# Designing a minibinder for replication factor A protein 3

How can a small protein cover greasy side chains, exposed backbone and charges of both signs at once? That is the problem posed by this site on replication factor A protein 3 from Microbotryomycetes, where helices, strands and loops meet. The binder is an 86-residue minibinder that lays two helices across it. All structures and binding outcomes described here come from computer prediction, and none from experiment.

Target sequence: MERPTPRVNSVGLSQMGAGKVVRVVGKVISLDGDYAVLELSDGGQVRVKLSRSANLADTYVEVIGKIDGEGSMSELSSCNMGASIDMPLLEKVTELWAQYPNIFPSENE

Starting binder sequence: MESKGERRKRIARELVKSIAIFTIVMLAELKIFVDNVKAMAEAIKKDKPNAEKKKENLEKYIERELEVFAQNTEYFIEYLEELKNQ

Predicted structure:
């Protein structure tokens, strides 16, 4: 059975290690065509190497991607999420994902 | 060590706890999803020149989130079955 892609914040990115596929939601802080920097629900940032198919246009986006290490990831898939997100609620959800790995598994925990 | 009765009580407590946690998290995920759909739908109304592109983005978002929801639910059902067999 395919495991669900874990929802992580910046702490989770640093803890899971390179090569893991994760799902992040963040506010686009900068965007230059090859890279985006996202502010995640815990206030930390991730630098995302965008694929050629990425079409980030909204303030908030969701990225599924592979961790490269050092606060960076490579985008596999992305989706625009509009102009506002309840980031405090998302942070609580993300914390519960990390707190209950038997219910919400990560690939290497 | 652990009796049959003690094991059944332990498994029952873990089942109830797991269901409660999964339910709380999925309800929070649902709220985020519904709020985003409503906000994105309003943005489509307000921006006629970009309405078609925004509709396509909203449809992609809905499809993606429903697939993730289904995947989480399938995994959780398997987890509960494994827990019962301990």
């Amino acid at each position: 059975m395919e495991r669900p892609t874990p929802r992580v914040n910046s702490v989770g990115l640093s803890q899971m290690g390179a090569g893991k596929v994760v799902r992040v939601v963040g506010k686009v802080i900068s965007l230059d065509g090859d890279y985006a920097v996202l502010e995640l629900s815990d206030g930390g940032q991730v630098r995302v190497k965008l694929s050629r198919s990425a079409n980030l246009a909204d303030t908030y986006v969701e990225v599924i991607g592979k961790i490269d290490g050092e606060g960076s990831m490579s985008e596999l898939s992305s989706c625009n999420m509009g102009a506002s997100i309840d980031m405090p609620l998302l942070e609580k959800v993300t914390e519960l994902w990390a707190q209950y790995p038997n219910i919400f598994p990560s690939e290497n925990e | 060590m652990e009796s049959k009765g003690e094991r059944r009580k332990r498994i029952a407590r873990e089942l109830v706890k797991s269901i409660a946690i999964f339910t709380i998290v999925m309800l929070a995920e649902l709220k985020i999803f519904v709020d985003n759909v409503k906000a994105m739908a309003e943005a489509i109304k307000k921006d006629k020149p970009n309405a078609e592109k925004k509709k396509e983005n909203l449809e992609k978002y809905i499809e993606r989130e429903l697939e993730v929801f289904a995947q989480n639910t399938e995994y959780f059902i398997e987890y509960l079955e494994e827990l019962k067999n301990q």

Every substitution is in the binder. Each design is built on the best design so far and compared with it, and its substitutions carry forward only if it takes that place.

## Helix 1 and the periphery

What does K55->R do in helix 2?

Prediction: It is computed to be neutral, and the starting design stays. Neither lysine nor arginine makes a lasting contact with the target from here.

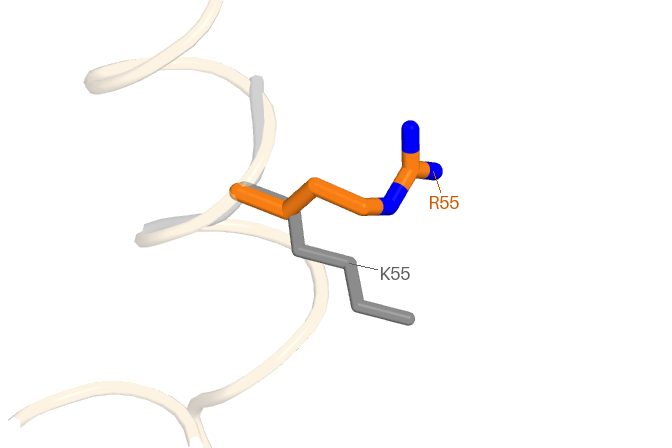
K55->R, with the old side chain gray and the new one orange; target residues, blue in close-ups, are too distant to appear here. These views use one predicted model apiece and draw its polar contacts as dashes; only those that persist from model to model count as bonds in the text.

How does N36->S/A43->S fare in helix 1?

Prediction: It outperforms the start in silico and becomes the best design so far. Binder N36 only grazes target M81, S84 and I85, whereas serine hydrogen-bonds to the M81 backbone. Position 43 stays out of steady contact, and binder K31 gains a salt bridge to target D86. These polar contacts may help, but neither substitution is tested alone.

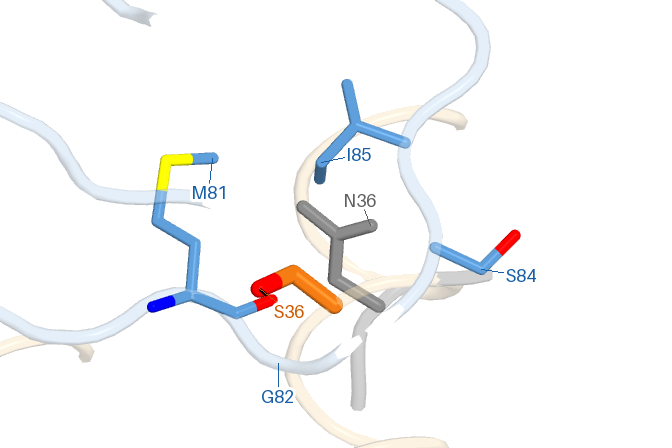
N36->S beside target M81, G82, S84 and I85.

What happens with K31->W/I32->K?

Prediction: This design underperforms by a wide margin in silico. Tryptophan still rests on target L89 but cannot form the salt bridge to D86. Binder position 32 leaves target L89 and L90, its lysine pairing with target E62 close to the positive R7, and binder S36 loses its backbone bond. Putting charge in place of a hydrophobic contact is a plausible cost, though both substitutions may contribute.

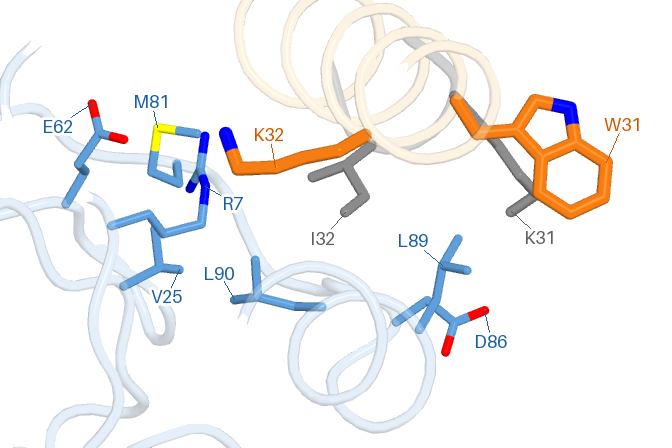
K31->W/I32->K among target R7, E62, D86, L89 and L90.

And S36->N/S43->E?

Prediction: The pair is computed to be neutral and is not kept. Asparagine now bonds to the target M81 backbone too, so that contact does not require serine. Binder E43 reaches target G82 and bonds to the A83 backbone, but sits near the target's negative D58. Binder K31 loses its salt bridge, and gains and losses may cancel.

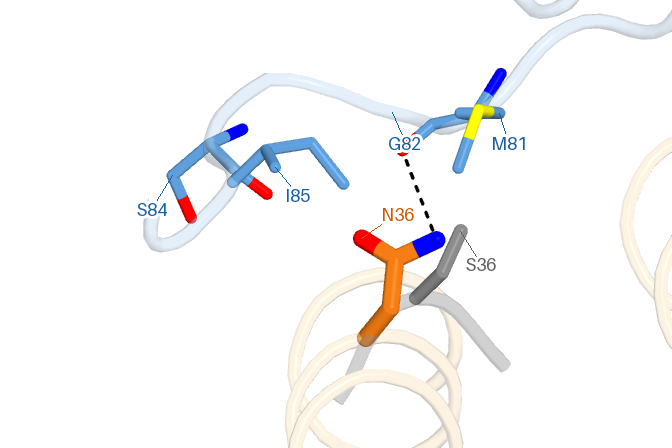
S36->N next to target M81, G82, S84 and I85.

## The target's arginines and exposed backbone

What is the effect of V68->H in helix 2?

Prediction: It is computed to be favorable and carries forward. Valine hardly reaches target R23, while histidine lies against target R23 and W97 and hydrogen-bonds to R7. As the only substitution, it earns the credit, probably because a polar side chain with more reach suits these arginines.

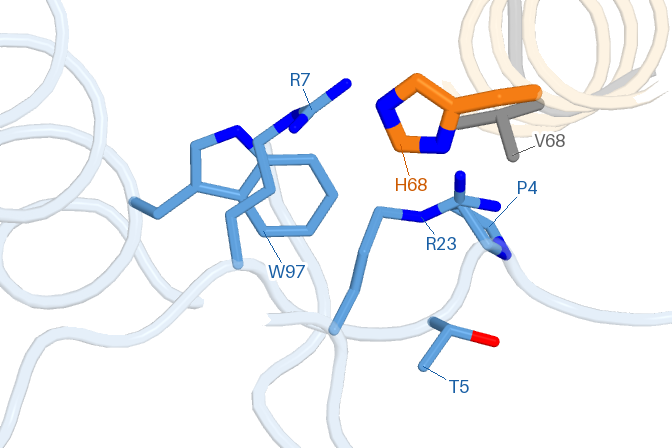
V68->H with target P4, T5, R7, R23 and W97.

How does I21->F/N72->D compare?

Prediction: It underperforms in silico. Binder position 21 keeps its contact with target Y100 but loses I103. Aspartate touches target P4 and W97 just as asparagine does, now placing a charge against those rings. Either the lost packing or the new charge could be responsible.

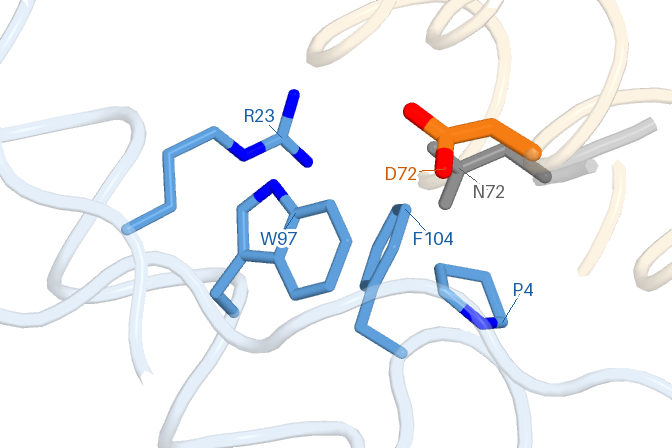
N72->D near target P4, R23, W97 and F104.

What comes of A39->D/M40->Q/K55->R/N72->S?

Prediction: The design outperforms in silico, and all four substitutions are kept. Binder D39 hydrogen-bonds to the backbone of target A83, which alanine only brushes. Binder Q40 preserves methionine's contact with target M81 and adds a bond to the N80 backbone. Binder R55 stays clear of the target, while S72 keeps target P4 and gives up W97. The backbone bonds are a likely source of the gain, but their share is not isolated.

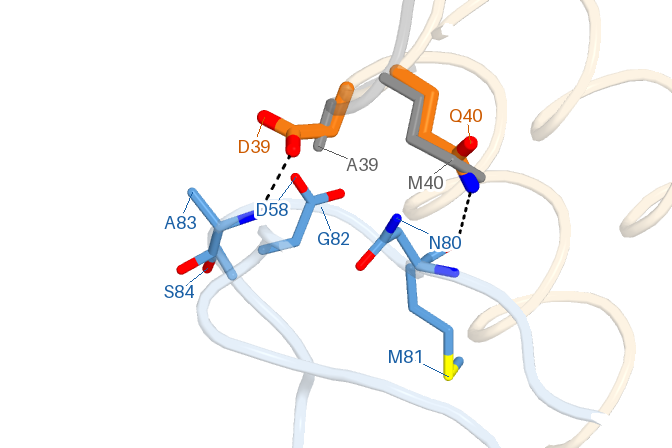
A39->D/M40->Q alongside target N80, M81, G82 and A83.

Where does S36->T/E65->M leave the design?

Prediction: It comes out level in silico and is set aside. Threonine leans on target M81 without the backbone bond, and methionine forfeits binder E65's salt bridges to target R7 and R23. It also removes a negative charge beside target E62, which may compensate.

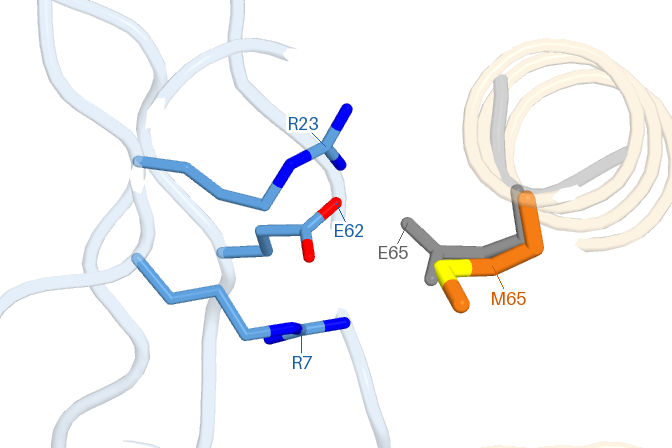
E65->M facing target R7, R23 and E62.

What about S36->Y/Y79->L?

Prediction: The pair is computed to be unfavorable. Tyrosine at 36 bonds to the target N80 backbone, but binder D39 and Q40 lose their own backbone bonds, suggesting that the large ring disturbs its neighbors. Leucine at 79 retains target I103 and loses N102, which could also matter.

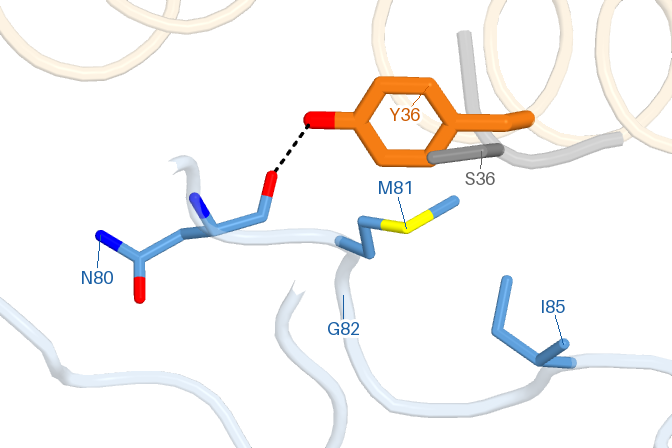
S36->Y by target N80, M81, G82 and I85.

## The target's strands and terminal loops

How does K60->S/F76->K turn out?

Prediction: It underperforms the best design so far in silico. Serine lacks lysine's bond to the target S78 backbone and scarcely meets C79. At 76, an aromatic ring resting on target I103 gives way to a charged chain that only skims it, and binder Y79 loses hold of I103 too. This design alone cannot separate the two effects.

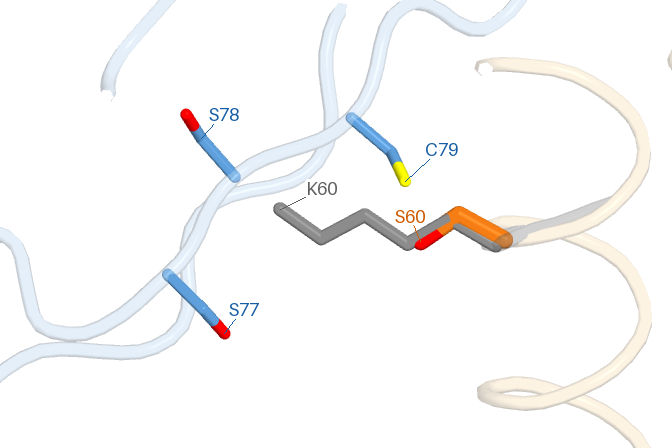
K60->S opposite target S77, S78 and C79.

What does the charge reversal R64->E do?

Prediction: It is computed to be neutral, so arginine stays. Glutamate keeps the hydrogen bond to target S77, but loses the strand packing and turns a salt bridge with target E62 into a meeting of like charges. Removing positive charge near target R23 may offset this, as may a new bond from binder K60 to target S77.

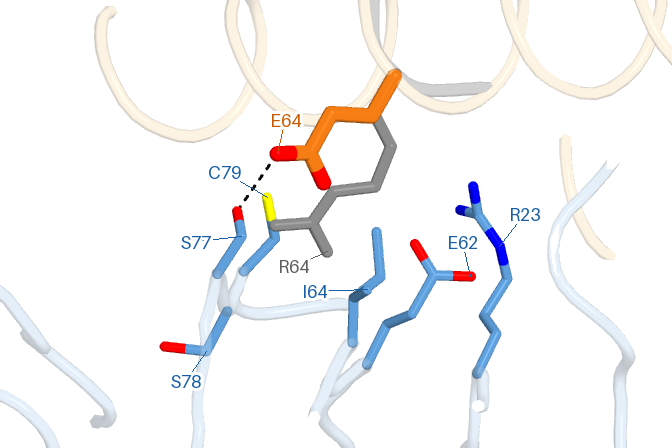
R64->E amid target R23, E62, I64, S77, S78 and C79.

What follows from F22->I/K31->I/D39->F/K60->Q?

Prediction: The combination is computed to be unfavorable. Binder position 22 loses target F104, position 31 its salt bridge to target D86, and position 60 all steady contact. Phenylalanine at 39 trades the bond to the target A83 backbone for packing against S84. Binder E29, Q40 and N57 also lose hydrogen bonds, and no single cause stands out.

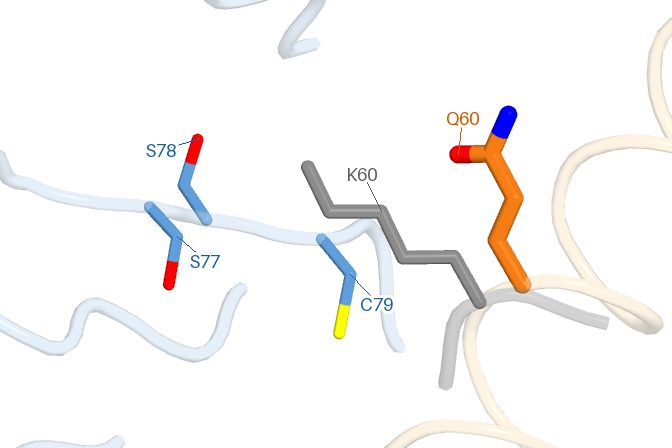
K60->Q near target S77, S78 and C79.

How does E78->D/Y79->Q perform?

Prediction: It matches the best design so far in silico and is not adopted. The shorter aspartate lets go of target M1. Glutamine loses target I103 but stays against N102 and bonds to its backbone, perhaps an even exchange.

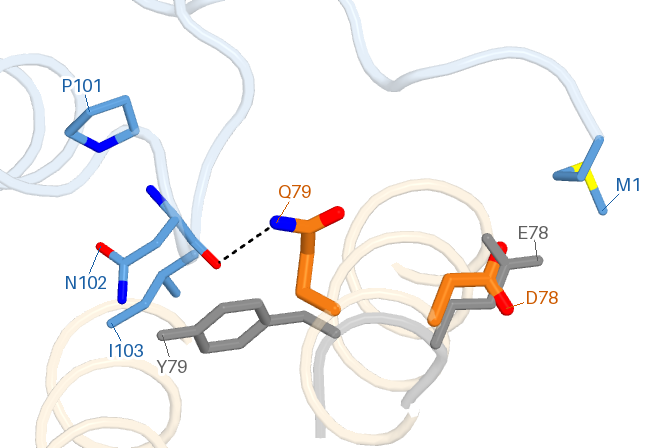
E78->D/Y79->Q with target M1, P101, N102 and I103.

And F22->Y/E78->L?

Prediction: The computed effect is neutral, and neither is kept. Tyrosine covers target I103 and F104 as phenylalanine does, and leucine takes over glutamate's contact with target M1. The preserved packing fits the unchanged result.

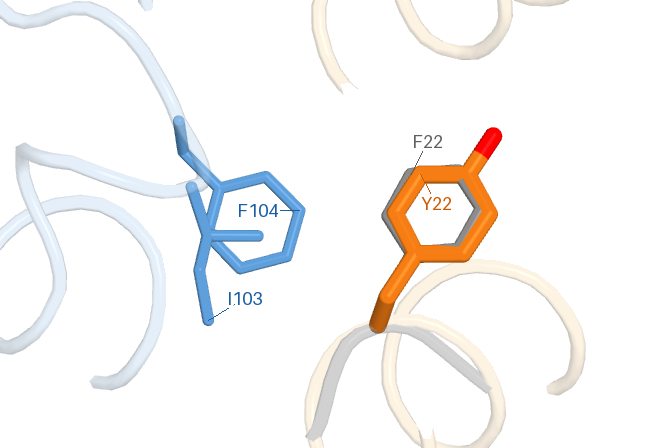
F22->Y against target I103 and F104.

What results from F22->W/K31->R/R64->I/Q71->R?

Prediction: This design ties in silico and goes no further. Tryptophan maintains contact with target I103 and F104. Binder positions 31 and 64 lose their salt bridges and most of their packing, while arginine at 71 bonds to the target R3 backbone instead of E2. Those bridges seem dispensable, unless another substitution masks their loss.

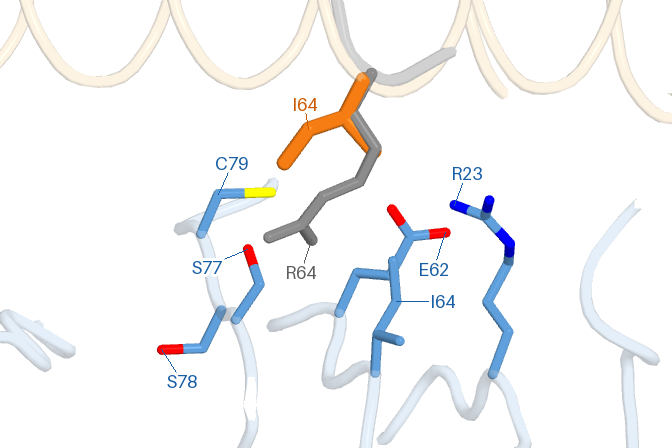
R64->I with target R23, E62, I64, S77, S78 and C79.

## The face of helix 2

What does H68->N do?

Prediction: It is computed to be neutral, and histidine remains. Asparagine still lies against target R23, without the bond to R7 or the packing on W97. Histidine's advantage over valine may therefore reflect polarity or fuller contact with R23, features that asparagine shares.

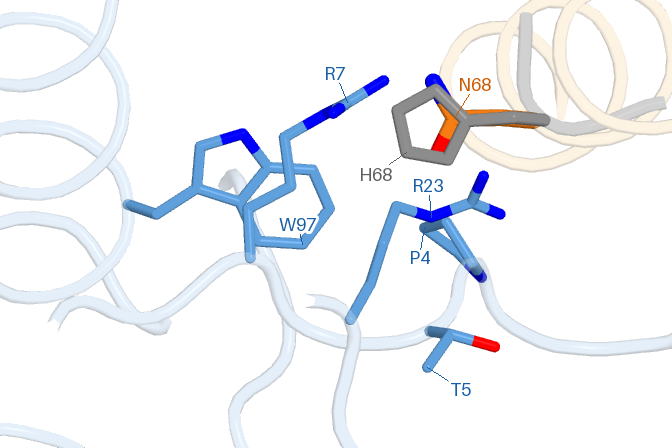
H68->N among target P4, T5, R7, R23 and W97.

How does K60->S fare by itself?

Prediction: It performs about equally in silico and is not retained. The bond to the target S78 backbone again disappears and contact with C79 fades, at no evident cost. This points to F76->K as the likely liability in K60->S/F76->K.

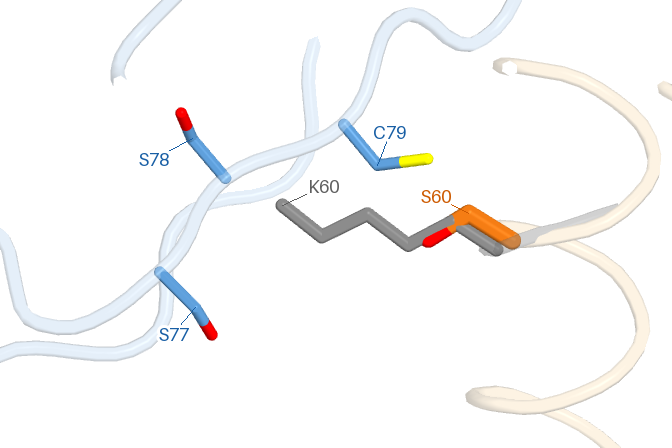
K60->S beside target S77, S78 and C79.

What happens with E65->Q/Q71->F?

Prediction: The pair is computed to make little difference and is dropped. Glutamine at 65 replaces salt bridges with hydrogen bonds to target R7 and E62, presumably easing repulsion from the latter. Phenylalanine at 71 lies along target E2, R3 and P4 but cannot keep the hydrogen bond to E2.

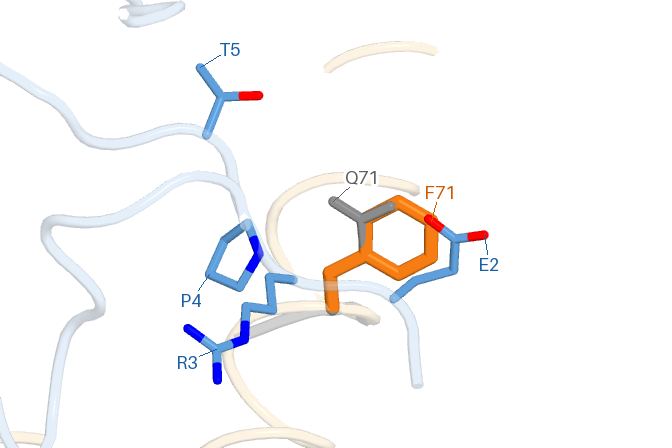
Q71->F alongside target E2, R3, P4 and T5.

How does N57->S/Y61->W compare?

Prediction: It is on a par in silico, leaving the best design so far unchanged. Serine still hydrogen-bonds to target N80, and tryptophan keeps target C79 and M81 while reaching E62. Binder Q40 gains contacts and K31 slips off target L89, with no net computed benefit.

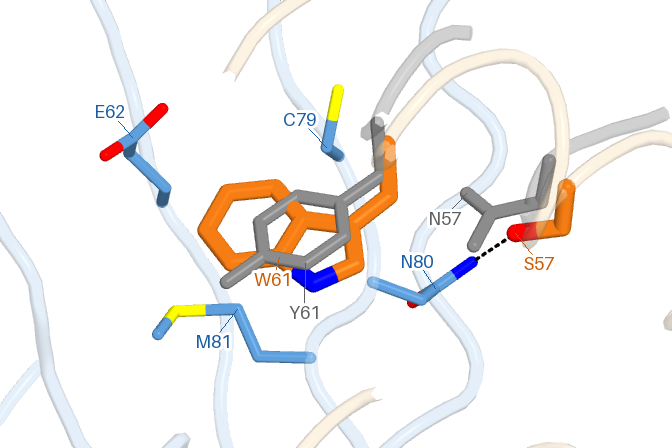
N57->S/Y61->W with target E62, C79, N80 and M81.

## The whole interface

The best design overall carries N36->S/A39->D/M40->Q/A43->S/K55->R/V68->H/N72->S. It far outperforms the start in silico, and its interface is predicted with confidence.

Final binder sequence: MESKGERRKRIARELVKSIAIFTIVMLAELKIFVDSVKDQAESIKKDKPNAEKKRENLEKYIERELEHFAQSTEYFIEYLEELKNQ

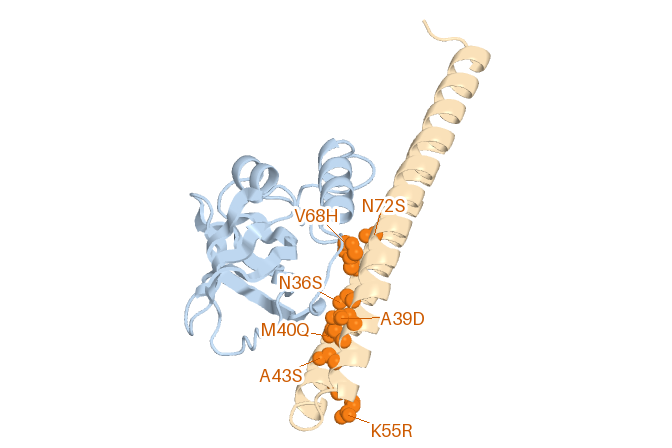
The final complex, with the target pale blue, the binder pale orange and side chains that differ from the start as orange spheres.

The predictions favor hydrophobic cover for two target patches. Binder V25, A28 and I32 sit on the helix bearing target L89, L90 and L96, while binder I21, F22, Y75 and F76 meet the loop around target Y100, I103 and F104. Position 22 accepts all the aromatic side chains tried. Between the patches, binder E29 pairs with target R7 and bonds to W97. Binder positions 25, 28, 29 and 75 are never varied, so their importance is inferred from modelled contacts alone.

Elsewhere the predictions favor polar side chains. The clearest case is histidine or asparagine at binder position 68, beside target R23. Binder S36, D39 and Q40 bond to the target backbone from N80 to A83, though each arrives with other substitutions. Nearby, tyrosine or tryptophan at binder position 61 covers target C79 and M81. Binder positions 60, 64, 65, 71 and 78 appear tolerant, even when a salt bridge or hydrogen bond is lost.

The predictions discourage lysine at the binder's hydrophobic positions 32 and 76, and less clearly a bulky ring at 36, phenylalanine at 21 or aspartate at 72, all inferred from combined substitutions. They also disfavor shedding many contacts at once. The favored binder keeps its hydrophobic patches intact and offers polar groups where the target presents backbone or arginine.